The target was the gliding motility-associated C-terminal domain-containing protein from a Saprospiraceae bacterium.

Target sequence: MHNNIYIPNIFSPNDDGINDKFALSFGSDLQVTAMTGSIFDRWGNLVYSSDEIPFEWDGFFADEVMMPGAYAYLIRCTYLDGSVEREEVFAGDVTLVR

Starting binder sequence: SEITARELAIMLRDDFGETVKELSERLRKNETLTLRADNGTIVIFFLEEDEDGKTWVYGVVFLPSGEVLSFEDELLPNQ

Here is the predicted structure of the unmutated complex.
Amino acid sequence: MHNNIYIPNIFSPNDDGINDKFALSFGSDLQVTAMTGSIFDRWGNLVYSSDEIPFEWDGFFADEVMMPGAYAYLIRCTYLDGSVEREEVFAGDVTLVR
Amino acid sequence: SEITARELAIMLRDDFGETVKELSERLRKNETLTLRADNGTIVIFFLEEDEDGKTWVYGVVFLPSGEVLSFEDELLPNQ
């Protein structure tokens, strides 16, 4: 399961150094080998995608912070849990606040 | 692409074994829901209130094919 994986449900991209990005966190005993993630608005439009490790989103589209509210995420992650390779799809919502 | 309320109802029944009424009741309690079907379909539902006080249900559907669908509808009073 994902007892060592944390996915926030809220973030505040106001540049105060606290919760400024939507970012997944992994316990030190998990070795992430691949990530592919996408963020969608409430109408199903893709607003962000990345294959970088770790997956992070600063809440911007182009040069502007996106509208406050709920966004959907779909993130595929491959990691090693000890010697066991796992692949998981994380899906859910995250709230952007100002 | 947007789907209709009828298409959503069929998907809920066929892929998730759930009715629109059951979905609505769960959304009123939780405001968001993520459903995952055995066939790989994922649906993310969330509520938003507009400035007139109406509550809207939004849904983003991820099909196994990679296609992304959406719907929106007003969440009617609990009846």

Every structure described here, and every gain, loss or tie, was computed rather than measured.

## Round 1: E18M

E18M improved the modelled interface and became part of the working design. It replaced an acidic loop residue of the binder with a neutral, hydrophobic one, but neither kept in contact with the target. Elsewhere, binder Val60 gained contact with target Arg42, and binder Val68 with target Gly44. The hydrogen bond from binder Thr32 to target Asp93 was lost, as were the contacts of binder Ile42 with target Ala91 and binder Tyr58 with target Trp43. These mixed changes did not explain the gain.

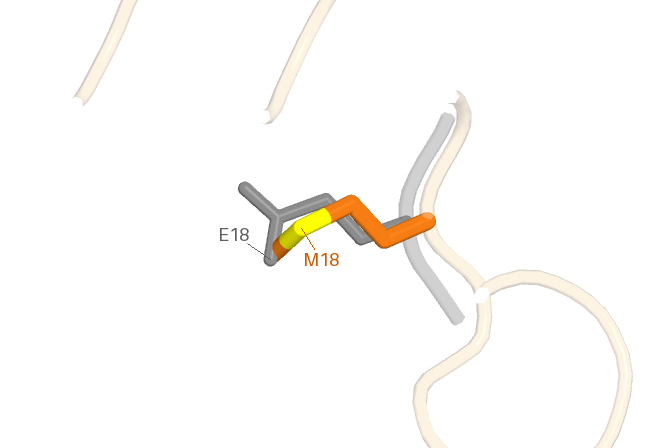
Close-up of E18M, with the old side chain in gray and the new one in orange; target residues would be blue, but none is near enough to be drawn. These views use one predicted model apiece and draw its polar contacts as dashes; the description keeps to bonds found in a majority of the models.

## Round 2: F46Q+V68Y

With F46Q+V68Y, predicted affinity was far lower, and the binder could no longer be placed reliably. Phe46, on its second strand, had rested against target Arg42, Ala70 and Asp93, while Val68, on its fourth, had touched target Phe40 and Gly44. Glutamine may have been a poor substitute for a broad aromatic face, or tyrosine too bulky for the valine's place. The pair could not separate these possibilities.

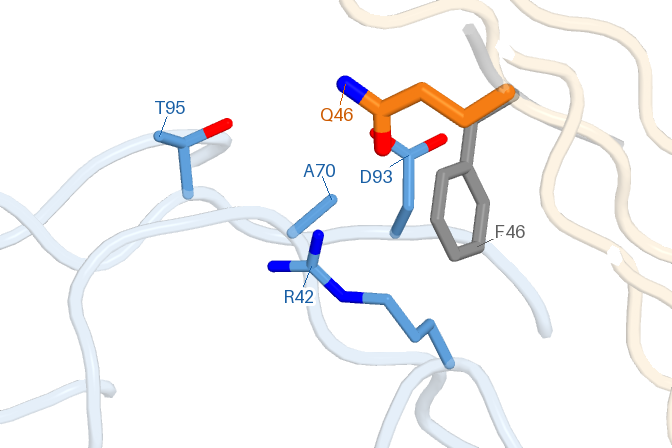
F46Q, with the variant superimposed on the earlier design's pose, beside target Arg42, Ala70, Asp93 and Thr95.

## Round 3: F46V+V60E

The modelled interface deteriorated sharply with F46V+V60E, leaving no trustworthy binding mode. Valine kept binder position 46 hydrophobic but had much less reach than the ring it replaced. On the binder's third strand, glutamate put a charge where Val60 had met target Arg42 and Ala72. Losing nonpolar surface and burying a carboxylate can both be costly, so either substitution could have been responsible.

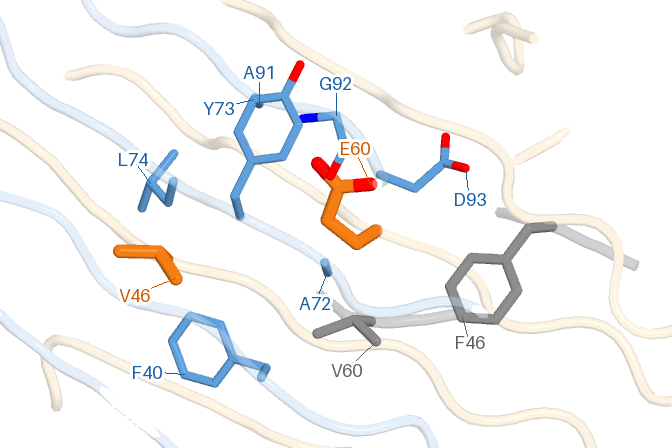
V60E+F46V, shown with target Phe40, Ala72, Tyr73, Leu74, Ala91, Gly92 and Asp93.

## Round 4: Y58R

Y58R gave a much lower predicted affinity. Tyr58, on the binder's third strand, had lain against target Arg42; the arginine touched both that residue and target Trp43. Binder Thr32, Ile42 and Phe46 also picked up contacts. However, binder Glu48 lost its hydrogen bond to the backbone of target Ala70, and binder Val60 and Val68 parted from target Ala72 and Gly44, respectively. The long, positively charged side chain plausibly fitted less well beside the target's arginine and unsettled its neighbours.

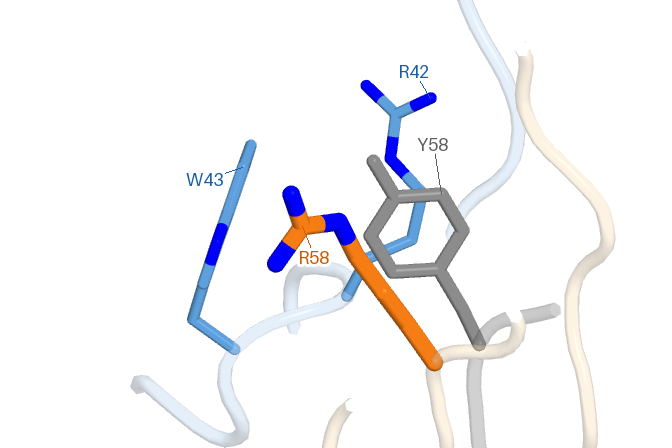
Y58R next to target Arg42 and Trp43.

## Round 5: E48P

Predicted affinity fell steeply with E48P. Glu48, on the binder's second strand, had nestled against target Arg42, formed a salt bridge with it and hydrogen-bonded to the backbone of target Ala70. Proline kept none of this. Binder Ile42 and Phe46 made some new contacts, while binder Val60 and Val68 lost some. Removing the acidic side chain probably accounted for much of the drop, although proline, which lacks a backbone NH, could also have distorted the strand.

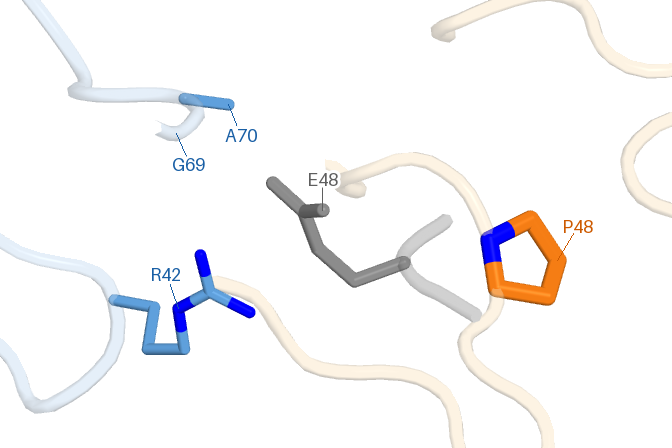
E48P with target Arg42, Gly69 and Ala70.

## Round 6: T34Y+R36N

T34Y+R36N, both on the binder's first strand, made the modelled interface deteriorate severely. Tyr34 still touched target Ala91, as the threonine had, but Asn36 did not keep the arginine's hydrogen bond to the backbone of target Val89. Binder Thr32 regained its bond to target Asp93, whereas binder Ile44 left target Ala72 and binder Val60 left target Arg42. Asparagine may have been too short, or the new ring may have hindered close approach; neither substitution was tested alone.

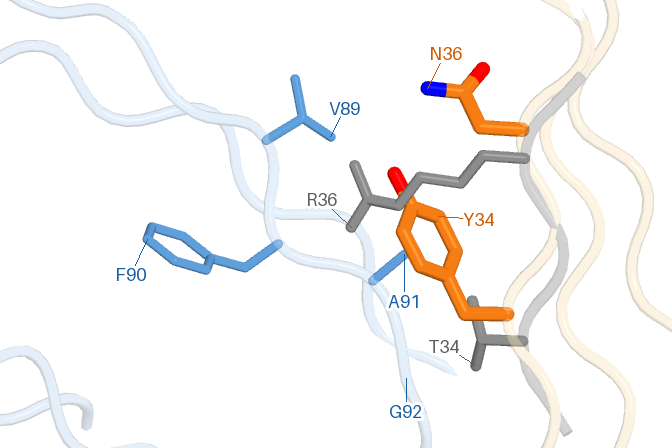
T34Y+R36N alongside target Val89, Phe90, Ala91 and Gly92.

## Round 7: K21R

K21R left predicted affinity essentially unchanged and was not kept. The position lay on the binder's second helix, where neither lysine nor arginine engaged the target consistently. The only difference at the interface was an added contact between binder Glu48 and target Gly69. A neutral result was understandable for a swap that preserved charge away from the binding face.

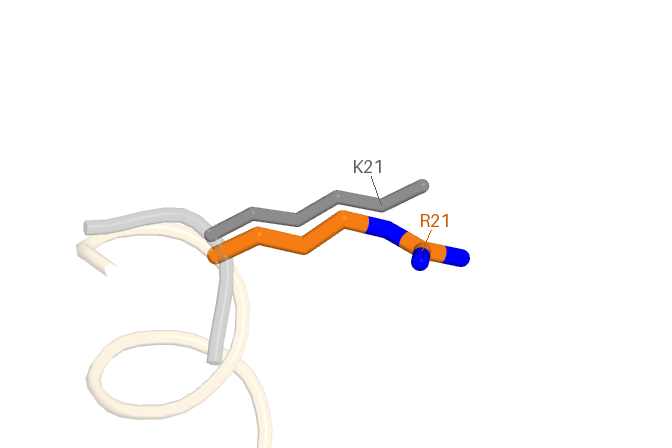
K21R, with no target residue near enough to appear.

## Round 8: E31R+I44T

Predicted affinity was higher with E31R+I44T, and both substitutions joined E18M in the working design. Binder position 31, in a loop, made no lasting contact with either charge. On the binder's second strand, Ile44 had touched target Ala72, Ala91 and Gly92, and the smaller threonine retained Ala72 and Gly92.

The contacts lost in round 1 returned: binder Thr32 hydrogen-bonded to target Asp93, binder Ile42 met target Ala91, and binder Tyr58 met target Trp43. Threonine is β-branched like isoleucine and suits a strand, and its smaller size may have let the surfaces settle together. The charge reversal could also have helped indirectly, so the credit belonged to the pair.

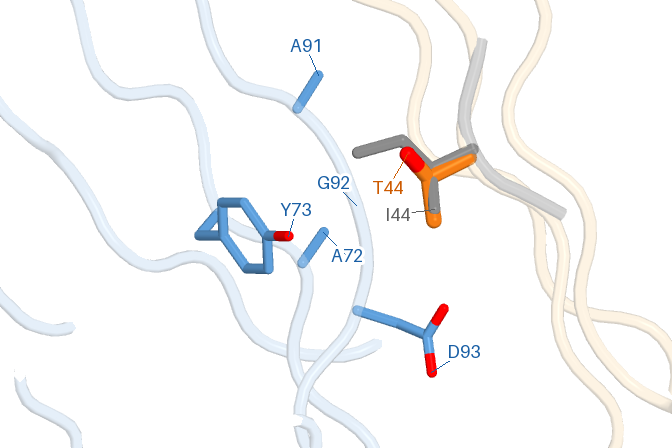
I44T facing target Ala72, Tyr73, Ala91, Gly92 and Asp93.

## Round 9: E48R+S70G

E48R+S70G brought a large drop in predicted affinity. Binder Glu48 had paired with target Arg42, touched target Gly69 and bonded to the backbone of target Ala70; arginine instead set a positive charge close to Arg42. On the binder's fourth strand, Ser70 had lain against target Trp43 and hydrogen-bonded to its backbone, whereas glycine only grazed it. Charge repulsion and the missing hydroxyl were both plausible causes, with their shares unresolved.

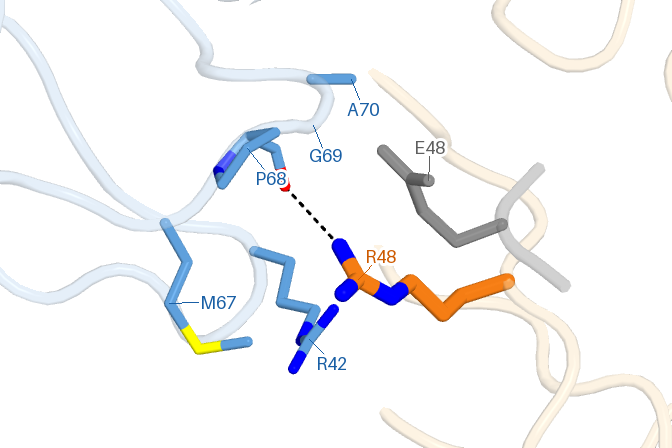
E48R near target Arg42, Met67, Pro68, Gly69 and Ala70.

## Round 10: R36M+F62R

Under R36M+F62R the modelled interface deteriorated greatly, and the binder's position became uncertain. Methionine had no equivalent of the guanidinium group with which binder Arg36 could bond to the backbone of target Val89. Phe62, on the binder's third strand, had covered target Phe40 and Leu74, a hydrophobic patch likely to suit an aromatic ring better than a charged side chain. Either change, or both, could explain the result.

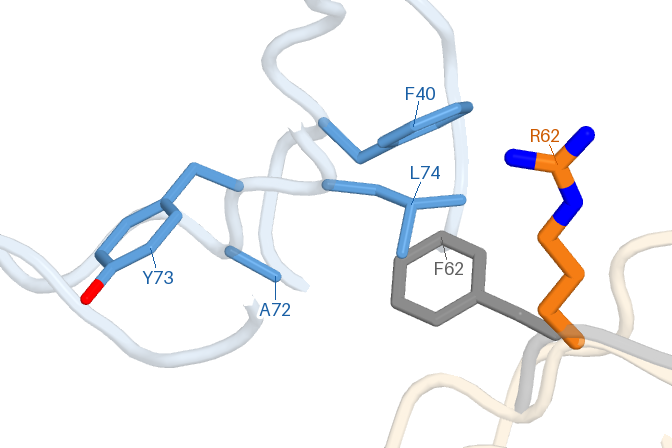
F62R, with the variant overlaid on the earlier design's pose, beside target Phe40, Ala72, Tyr73 and Leu74.

## Round 11: V60R

V60R alone made predicted affinity far lower, with no dependable placement of the binder. Binder Val60 had sat against target Ala72, whose methyl group offers a compact nonpolar contact and nothing to balance a charge. Arginine was probably too large and too polar for that space. This made it more plausible that the glutamate at this position had contributed to the loss in round 3.

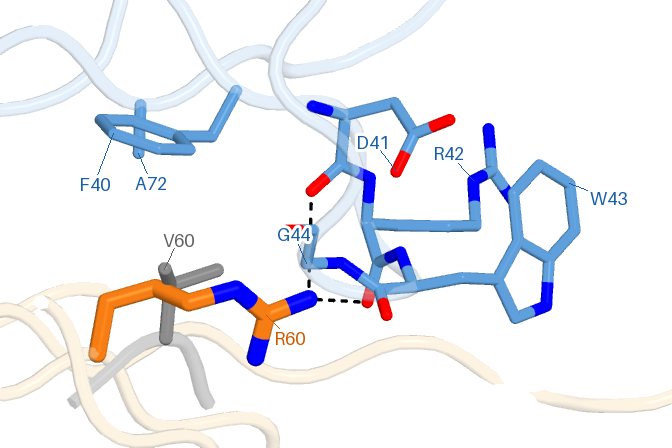
V60R among target Phe40, Asp41, Arg42, Trp43, Gly44 and Ala72.

## Round 12: V68A

The modelled interface deteriorated with V68A, plainly but not drastically. Alanine at this position on the binder's fourth strand still touched target Phe40, and binder Val60 gained contacts with target Phe40 and Gly44. The smaller side chain presumably covered less of the aromatic ring, and the new contacts nearby did not make up for it. Alanine also favors strands less than valine does.

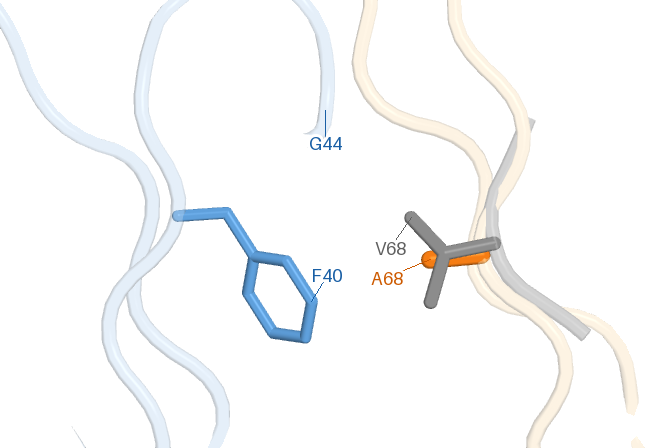
V68A beside target Phe40 and Gly44.

## Round 13: E72Q

With E72Q, predicted affinity stayed about level, and the working design kept its glutamate. Both side chains, on the binder's fourth strand, formed a hydrogen bond with target Trp43. Glutamine has similar length and still carries an oxygen that can accept such a bond, which suggested that the negative charge itself mattered little here.

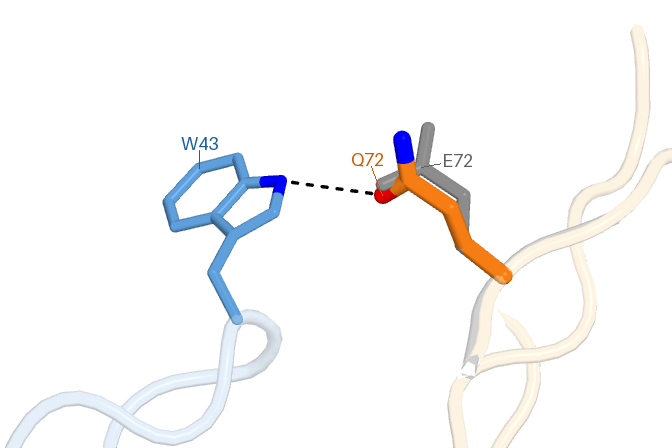
E72Q and target Trp43.

## Round 14: I42L

I42L made no appreciable difference to the modelled interface and was not carried forward. On the binder's second strand, leucine touched target Ala91 just as isoleucine had, and binder Thr44 added a contact with target Asp93. The two isomers have the same size and similar hydrophobicity, so this position appeared tolerant of where the side chain branched.

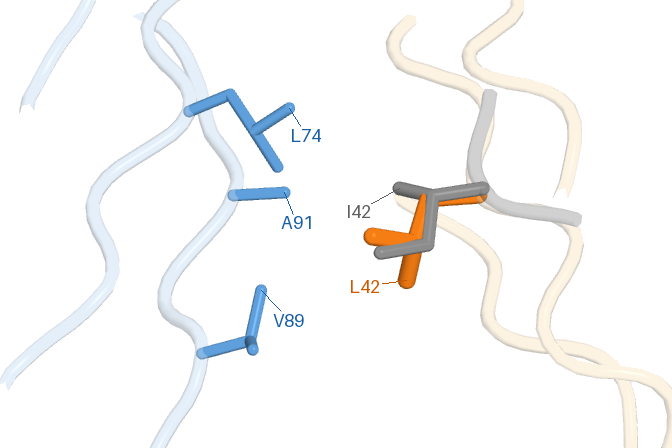
I42L with target Leu74, Val89 and Ala91.

## Round 15: V60A+S70N

Predicted affinity was much lower for V60A+S70N, and no convincing arrangement of the complex emerged. Alanine shortened the binder side chain that had reached target Ala72, possibly leaving a gap. Asparagine remained capable of hydrogen bonding, but may not have reproduced the close fit of binder Ser70 against target Trp43 and its backbone. Because they came together, the loss could not be assigned to either.

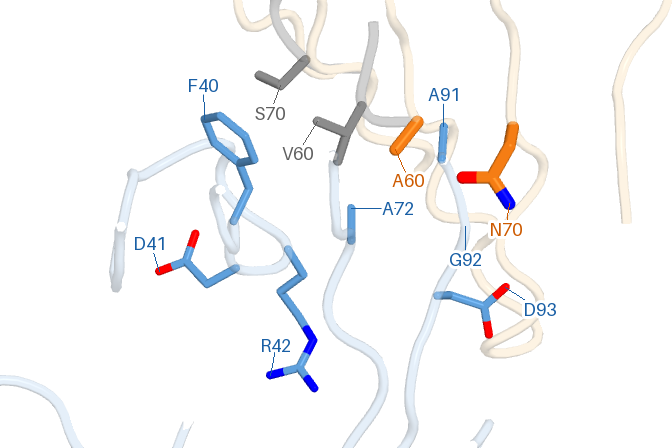
V60A+S70N, shown with target Phe40, Asp41, Arg42, Ala72, Ala91, Gly92 and Asp93.

## Round 16: R36M+F46G

R36M+F46G caused the modelled interface to deteriorate heavily, and the binding mode was left in doubt. Methionine again removed the binder side chain that had bonded to the backbone of target Val89. Glycine removed the whole ring that had rested on target Arg42 and Ala70, and it also tends to loosen a strand. Every variant altering binder Arg36 or Phe46 had fared badly, but each carried a second substitution, so the evidence for either residue stayed indirect.

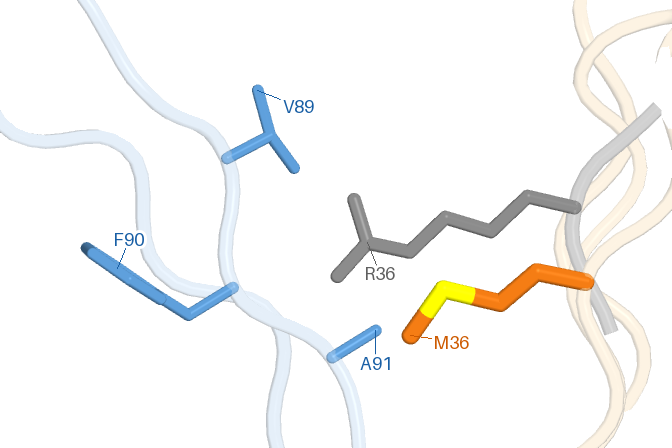
R36M next to target Val89, Phe90 and Ala91.

## Round 17: I42V+E48L

I42V+E48L sent predicted affinity far lower, and the binder could not be positioned with any assurance. Valine trimmed the binder side chain touching target Ala91. Leucine could supply neither the salt bridge from binder Glu48 to target Arg42 nor its side-chain hydrogen bonding. Since E48P alone had been very damaging, losing the glutamate was the likelier cause, though the tolerance of leucine at binder position 42 did not show that valine was harmless.

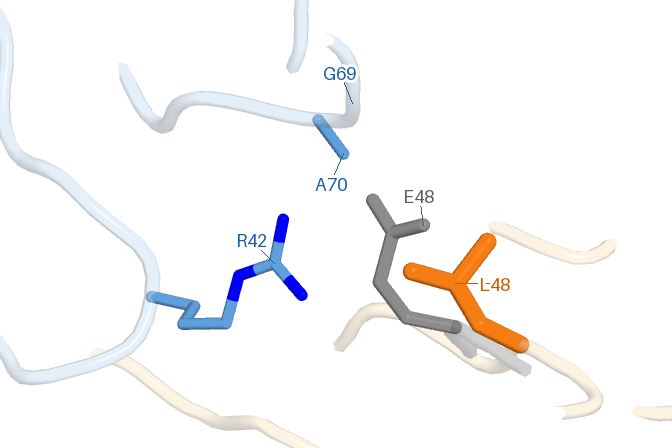
E48L, with the variant placed on the earlier design's pose, near target Arg42, Gly69 and Ala70.

## Round 18: R28Y

R28Y lowered predicted affinity and was set aside. Neither arginine nor tyrosine at this site on the binder's second helix stayed in touch with the target. Binder Val60 gained a contact with target Gly44, and binder Thr44 lost its contact with target Gly92. These small shifts offered no clear explanation, although an effect on the binder's own fold or charge was possible.

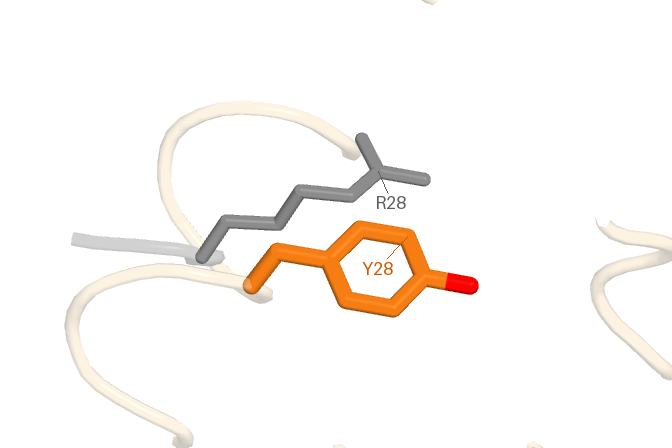
R28Y, with no target residue close enough to be shown.

## Round 19: Y58W

The modelled interface deteriorated by a wide margin with Y58W. Tryptophan touched target Arg42 and Trp43 as binder Tyr58 had, and binder Phe46 added contacts with target Ala72 and Asp93. However, binder Thr44 left target Gly92, and binder Glu48 lost both its close packing against target Arg42 and its hydrogen bond to the backbone of target Ala70. That bond had also disappeared with Y58R, suggesting that longer or bulkier side chains here disturbed the glutamate, whether charged or not.

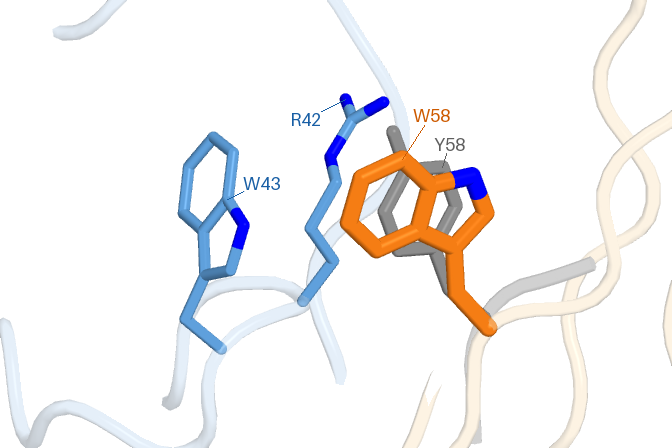
Y58W against target Arg42 and Trp43.

## The overall best design

The best design was the one from round 8, carrying E18M+E31R+I44T. Its predicted affinity was far higher than that of the starting binder, and its interface was modelled with confidence.

Final binder sequence: SEITARELAIMLRDDFGMTVKELSERLRKNRTLTLRADNGTIVTFFLEEDEDGKTWVYGVVFLPSGEVLSFEDELLPNQ

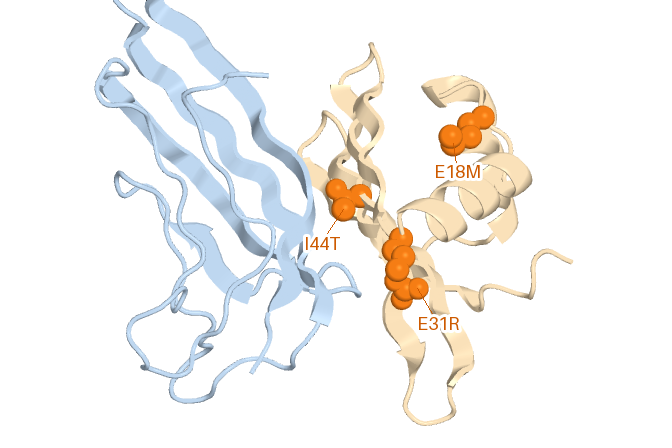
The whole final complex, with the target in pale blue, the binder in pale orange and the side chains that differ from the start as orange spheres.

## What the predictions favored

The predictions favored a four-stranded binding face with closely fitted side chains around target Arg42 and Trp43. The strongest single-substitution evidence supported binder Glu48 for the salt bridge and backbone hydrogen bond, Tyr58 beside it, and a compact nonpolar Val60 against target Ala72. Binder Val68 covered target Phe40 better than alanine appeared to.

Paired substitutions gave less direct support for aromatic rings at binder positions 46 and 62, a small hydroxyl at 70, and Thr34 and Arg36 along target Ala91 and Val89. Binder Thr44 suited the flat patch at target Ala72 and Gly92, at least alongside Arg31. Binder Thr32 bonded to target Asp93 but was never varied. There was latitude for isoleucine or leucine at binder position 42, and glutamate or glutamine at 72.

The changes to avoid, on these predictions, were removing the acid at binder position 48, placing arginine or tryptophan at 58, putting a charge at 60 and shrinking 68. Keeping or adding contacts was no assurance of higher predicted affinity when the interactions around target Arg42 and Ala70 were disturbed.